The target is an Sm domain-containing protein from Saccharomycetaceae.

Target sequence: MMENAVCLKLNDFIGCTLYVSLEKERSLQGTLVAIDAQCNLLLDHVYERTIIPTTTGNKKNDRSLGLVSVPKSSIKSIELKKARLNELTRLKQELLNDIV

Starting antibody Fv: VH: QVQLVESGGGVVRPGRSLRLSCAASGFTFSDSSMNWVRQAPGKGLEWVAYIASNGFSKYYRDSVKGRFTISRDDSKNTLYLQMNSLRTEDTAVYYCARAKVYVSFSGSPSEIIDVWGLGTTVTVSS VL: DIVMTQSPLSLSVTPGEPASISCRSSQSVVNSNGLTYLDWYLQKPGHSPQLLIYLASNRASGVPDRFSGSGSGTEYTLKISRVEAEDVGVYYCMQTLEWPPTFGQGTKLEIK

Every structure and effect described here is a prediction, and none rests on a measurement.

The first mutant combines H:S32Q with H:G107M, and the calculation strongly disfavors it. (H: and L: mark the antibody's heavy and light chains, target residues have no prefix, and each chain is numbered sequentially.) H:S32 has no lasting contact, while H:G107 in CDR-H3 grazes L8, K9, L10 and F13. The mutant cannot be placed reliably on the target. Methionine may be too bulky for the space glycine occupies, but the two substitutions are not tested apart. The starting Fv remains the working design.

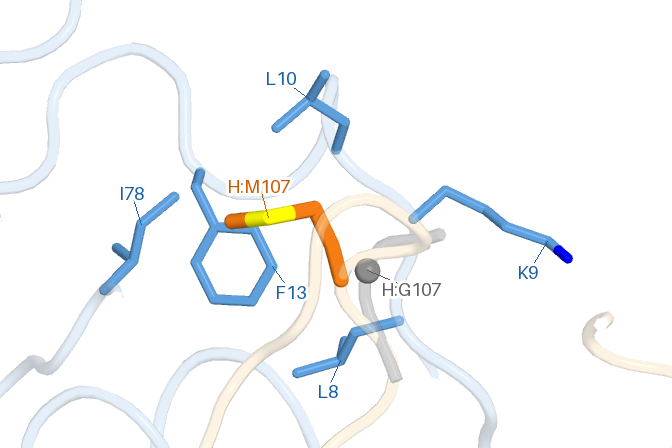
H:G107M beside L8, K9, L10, F13 and I78, with the old side chain gray, the new one orange and target residues blue. Here and below, any dashes link polar atoms that lie close in one sampled model; the text follows the consensus of the predictions, so the two can differ.

L:E98F, in CDR-L3, is also heavily disfavored. The glutamate only brushes M1, yet with phenylalanine there no trustworthy complex emerges. So slight a contact does not explain so large an effect.

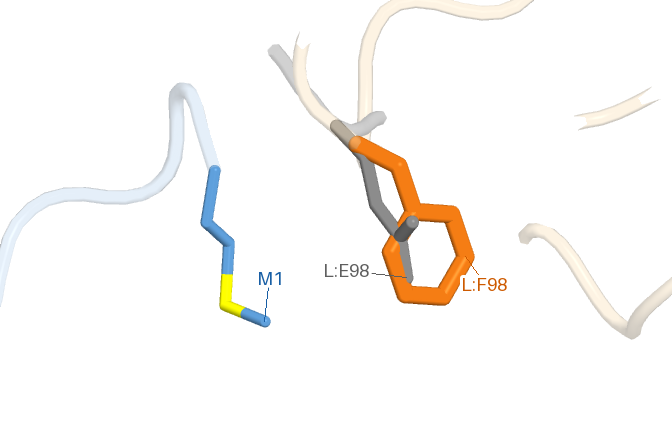
L:E98F with target residue M1.

Pairing H:Y102H with L:S61N is favored, and both enter the working design. In CDR-H3, the tyrosine rests against S77 and E79, whereas the smaller histidine only skims S77, I78 and E79. In CDR-L2, a serine that grazes E25 becomes an asparagine that hydrogen bonds to K76. The longer amide side chain is a reasonable partner for a lysine, though either substitution could account for the gain.

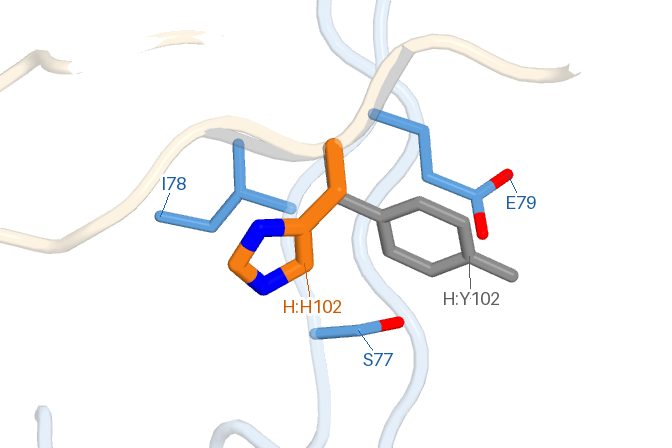
H:Y102H alongside S77, I78 and E79.

The calculation favors H:F56K, which is carried forward too. Neither residue at this CDR-H2 position keeps a contact with the target. Elsewhere, H:S57 gains a hydrogen bond to E3 and L:Y37 settles against M2, while H:E111 comes near the like charge of E3 and H:P109 leaves N4. Lysine may suit a solvent-facing spot better than phenylalanine, but any benefit to the interface appears indirect.

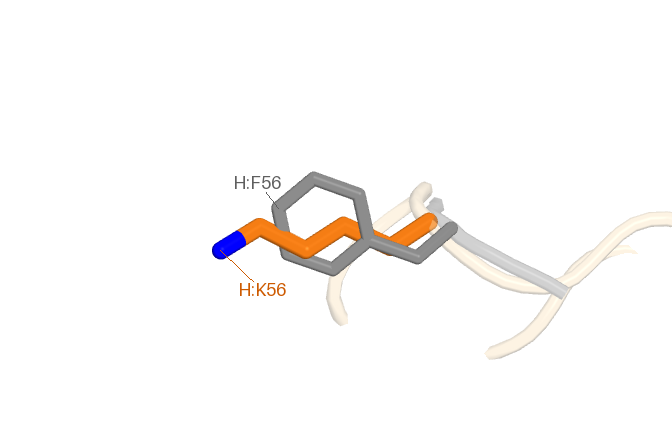
H:F56K, with no target residue near enough to draw.

H:V101H together with H:S110F is disfavored by a wide margin. H:V101 makes a backbone hydrogen bond with L80 and nestles its side chain among L80, K82 and L85, while H:S110 lightly touches M1 and M2. The mutant has no dependable binding geometry. A polar ring may fit the valine's largely aliphatic surroundings poorly, or the phenylalanine may crowd the target's N-terminus.

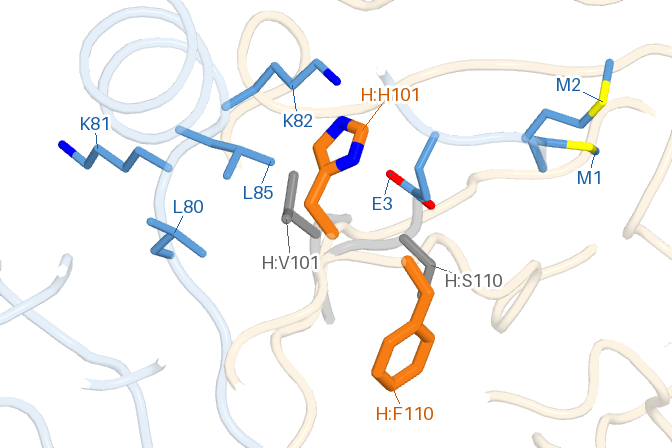
H:V101H and H:S110F among M1, M2, E3, L80, K81, K82 and L85.

With H:F105P, the result is again strongly disfavored. The phenylalanine lies against C39, K72, I75 and I78, and without it the calculation finds no convincing arrangement of the complex. Proline cannot cover this mostly hydrophobic patch as an aromatic ring does, and it also restricts the CDR-H3 backbone. Both effects could contribute.

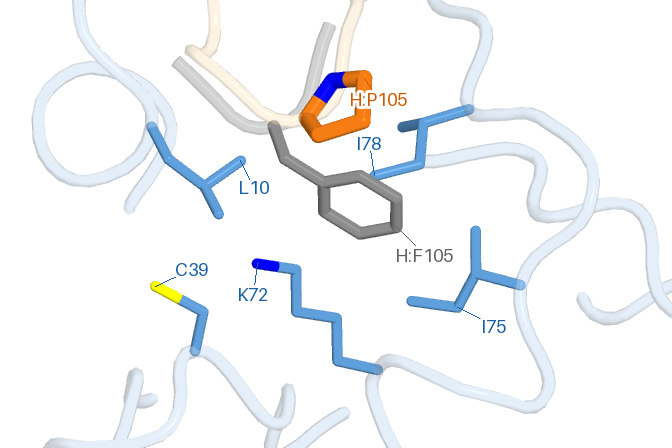
H:F105P next to L10, C39, K72, I75 and I78.

H:A52D is favored by the calculation and joins the working design. The CDR-H2 alanine merely grazes E3, but aspartate forms a salt bridge with K82 and a hydrogen bond to N86, both in a target helix. A short carboxylate seems well suited to engaging the amine and the amide together. That apparently outweighs losing the H:D31 salt bridge to K81, the H:S57 hydrogen bond to E3 and a backbone hydrogen bond between H:E111 and M1.

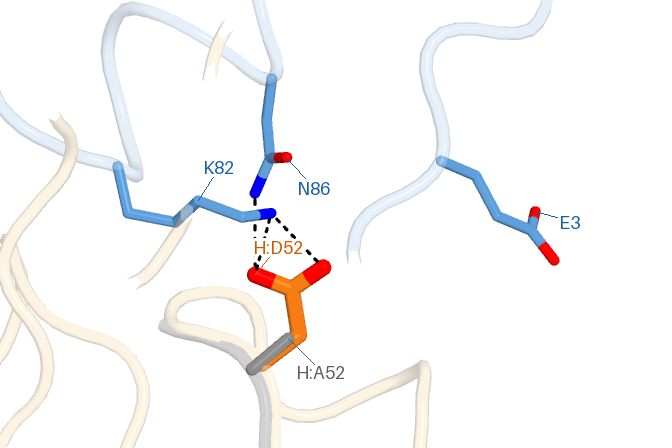
H:A52D with E3, K82 and N86.

The calculation sharply disfavors H:V101I plus H:V103P. The two valines hydrogen bond through their backbones to L80 and I78, respectively, on a target strand, and H:V103 also leans on F13 and I78. In the mutant the antibody sits differently, and neither position holds a steady contact. Proline has no backbone NH to donate, so disrupted strand pairing is a plausible cause, although this pair alone cannot establish it.

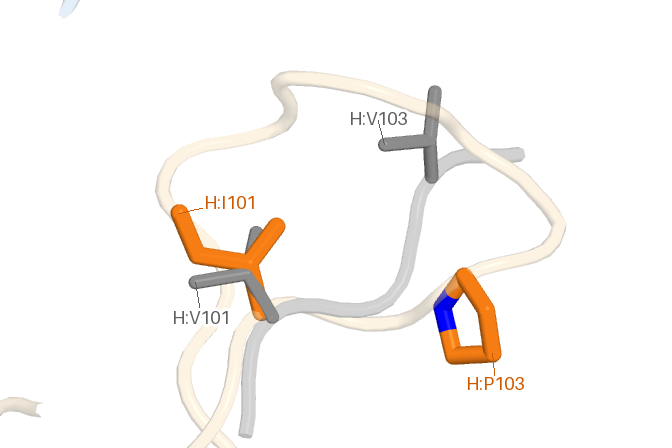
H:V101I and H:V103P, with the old binder laid onto the new pose and no target residue close enough to draw.

Combining H:D31W with H:S106E is disfavored. In CDR-H1, tryptophan keeps the aspartate's contact with K81 and backbone hydrogen bond to K82, and adds Y19, but loses the backbone bond to A83. H:S106 skims L8, K9 and L10, whereas glutamate there finds no stable partner. New packing appears between H:D52 and K82, H:F105 and L10, and H:P109 and F13, while the hydrogen bonds from H:S53 to N86 and L:N61 to K76 disappear. The extra packing may not make up for the lost polar contacts.

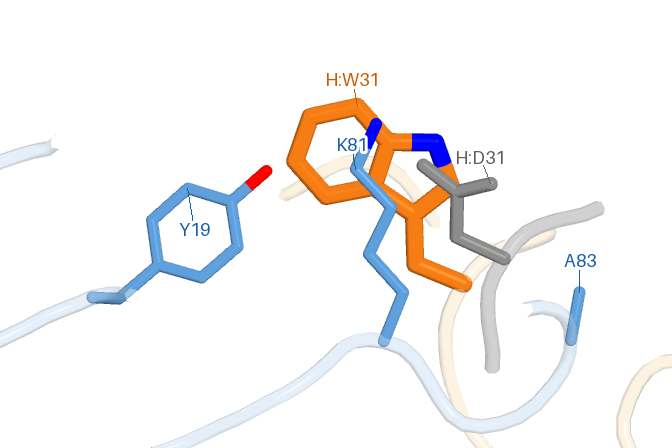
H:D31W near Y19, K81 and A83.

H:H102I with the reversion L:N61S is neither favored nor disfavored, so the working design stands. Isoleucine packs against E79, which histidine only grazes, and serine trades the K76 hydrogen bond for glancing contacts with E25 and K76. The two effects may cancel, or both may be small. Either way, that hydrogen bond looks dispensable in this combination.

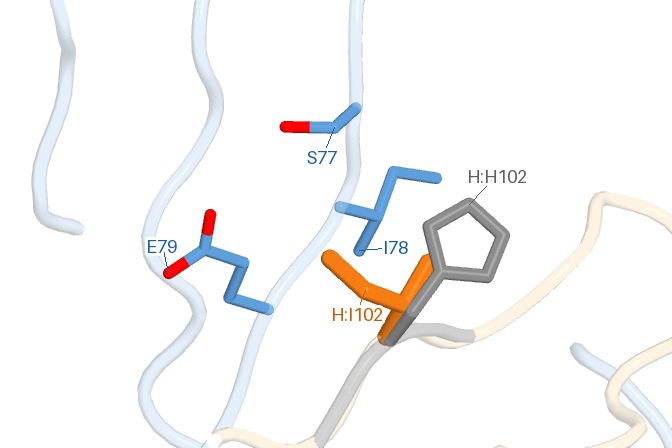
H:H102I beside S77, I78 and E79.

H:E111L is strongly disfavored by the calculation. This CDR-H3 glutamate lies against M2 and K82, and the leucine mutant yields no reliable complex. Its salt bridge to K82, seen in the starting Fv, is absent from the working design, so the loss cannot simply be assigned to that bond. An acidic group near the lysine may still help, or branched leucine may fit poorly.

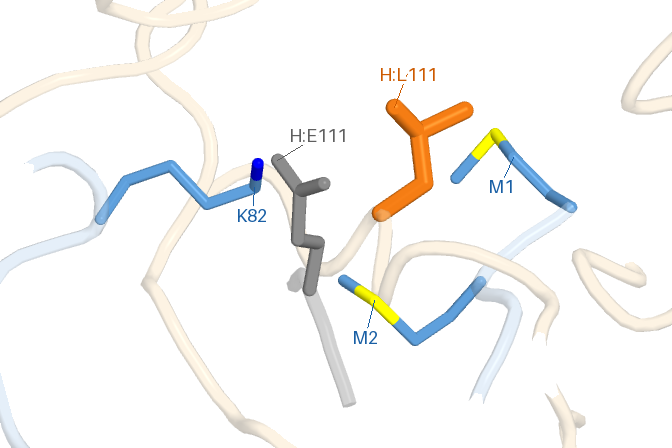
H:E111L laid onto the earlier design's pose, with M1, M2 and K82.

The calculation is indifferent to L:L97I, and it is not kept. Both isomers make only passing contact with M1, consistent with a peripheral CDR-L3 position where branching matters little.

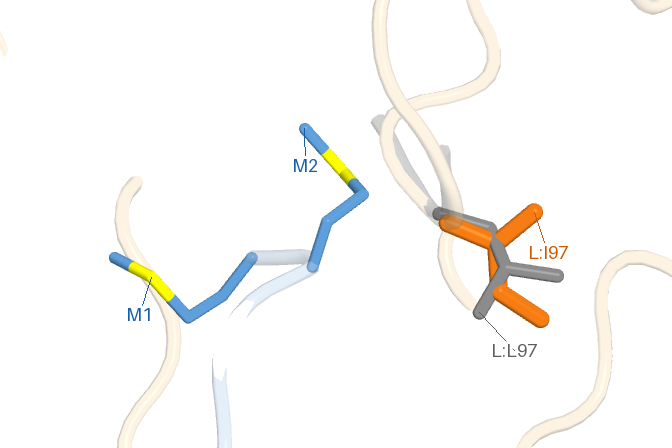
L:L97I near M1 and M2.

L:E98F, now made on the current working design, comes out about even and is not adopted. Phenylalanine loses the faint contact with M1, while L:W99 picks up packing against M2. The same substitution is heavily disfavored in the starting Fv, so its effect depends on the background. Perhaps the substitutions accepted since then make the modelled complex harder to unsettle.

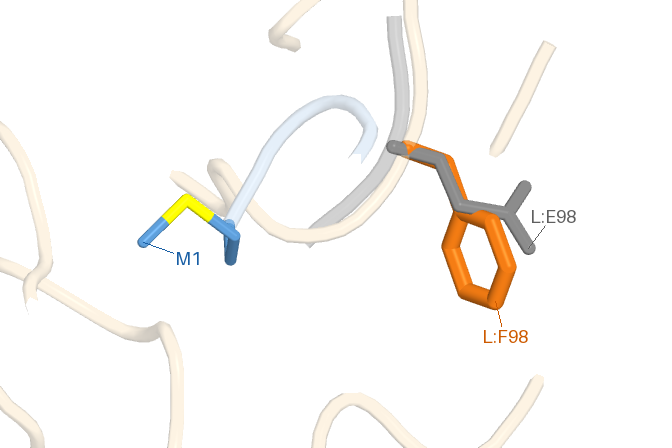
L:E98F shown beside M1.

H:V101I alone draws no clear preference from the calculation, and valine stays. Isoleucine preserves the backbone bond to L80 and the packing against L80, K82 and L85. It also reaches M2, and H:E111 regains its salt bridge with K82, without a net benefit. Since isoleucine is tolerated in the same background, H:V103P is the likely cause of the earlier double mutant's large loss.

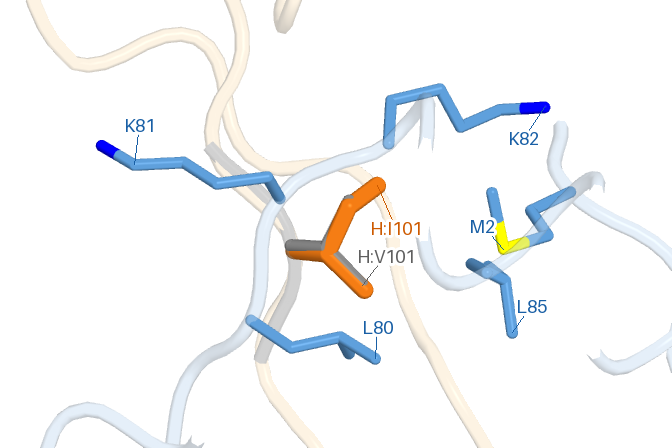
H:V101I among M2, L80, K81, K82 and L85.

L:W99L makes essentially no difference to the calculation and is left out. Tryptophan rests on M1, whereas leucine hardly reaches it, suggesting that this CDR-L3 contact contributes little to predicted binding.

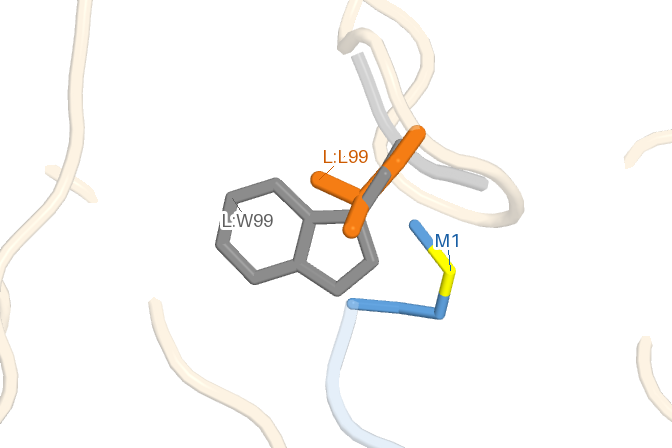
L:W99L with target residue M1.

H:S53Y paired with H:F105G is heavily disfavored. Tyrosine lies against K82, A83 and N86, but the serine's hydrogen bond to N86 is gone, as is the one from H:D52. Glycine gives up the ring's packing against K72, I75 and I78 and only grazes L10. The mutant gains a salt bridge from H:D31 to K81, a hydrogen bond from H:Y50 to K82 and a backbone bond from H:S106 to L10, evidently without compensating. Uncovering the hydrophobic patch would fit the H:F105P result, though the tyrosine may share the blame.

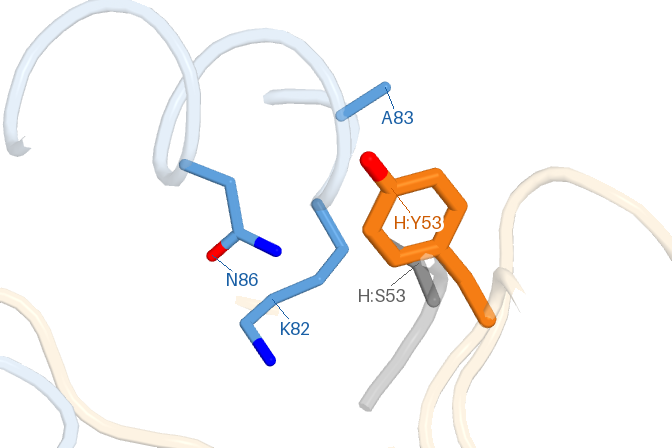
H:S53Y against K82, A83 and N86.

The best design overall carries H:A52D, H:F56K, H:Y102H and L:S61N, and the calculation strongly favors it over the start, with a confidently predicted interface.

Final sequence: VH: QVQLVESGGGVVRPGRSLRLSCAASGFTFSDSSMNWVRQAPGKGLEWVAYIDSNGKSKYYRDSVKGRFTISRDDSKNTLYLQMNSLRTEDTAVYYCARAKVHVSFSGSPSEIIDVWGLGTTVTVSS VL: DIVMTQSPLSLSVTPGEPASISCRSSQSVVNSNGLTYLDWYLQKPGHSPQLLIYLASNRANGVPDRFSGSGSGTEYTLKISRVEAEDVGVYYCMQTLEWPPTFGQGTKLEIK

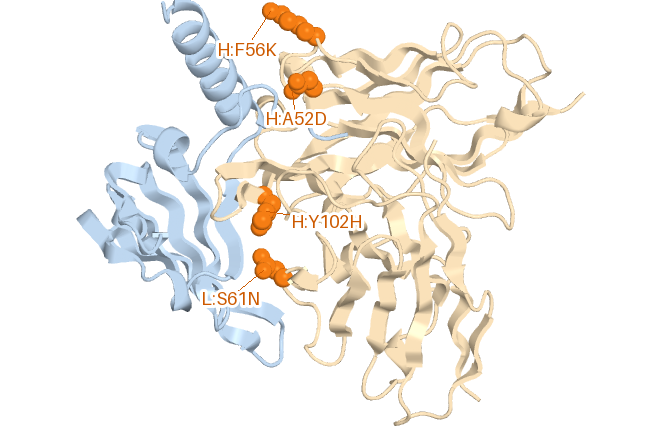
The whole final complex, with the target pale blue, the binder pale orange and side chains that differ from the start as orange spheres.

For this target, the predictions favor a CDR-H3 that pairs its backbone with the strand at I78 and L80 and covers the nearby hydrophobic surface. That means a branched aliphatic residue, valine or isoleucine, at H:101, valine at H:103 against F13 and I78, and phenylalanine at H:105 against K72, I75 and I78. Around this core they favor acidic and small polar groups facing K82 and N86: aspartate at H:52, with H:S53 beside it and glutamate retained at H:111. H:D31 adds backbone bonds to K82 and A83, and H:K100 forms a salt bridge with E79, although that lysine is never varied. Lysine is preferred to phenylalanine at H:56 despite making no steady contact.

The light-chain positions near M1 are more forgiving in the improved background, but none of the substitutions tried there brings a gain. The predictions argue against proline at H:103 or H:105, removing the H:105 ring, and leucine at H:111. Larger residues at H:31, H:32, H:53, H:106, H:107 and H:110, and histidine at H:101, also call for caution, though each appears only as half of a disfavored pair.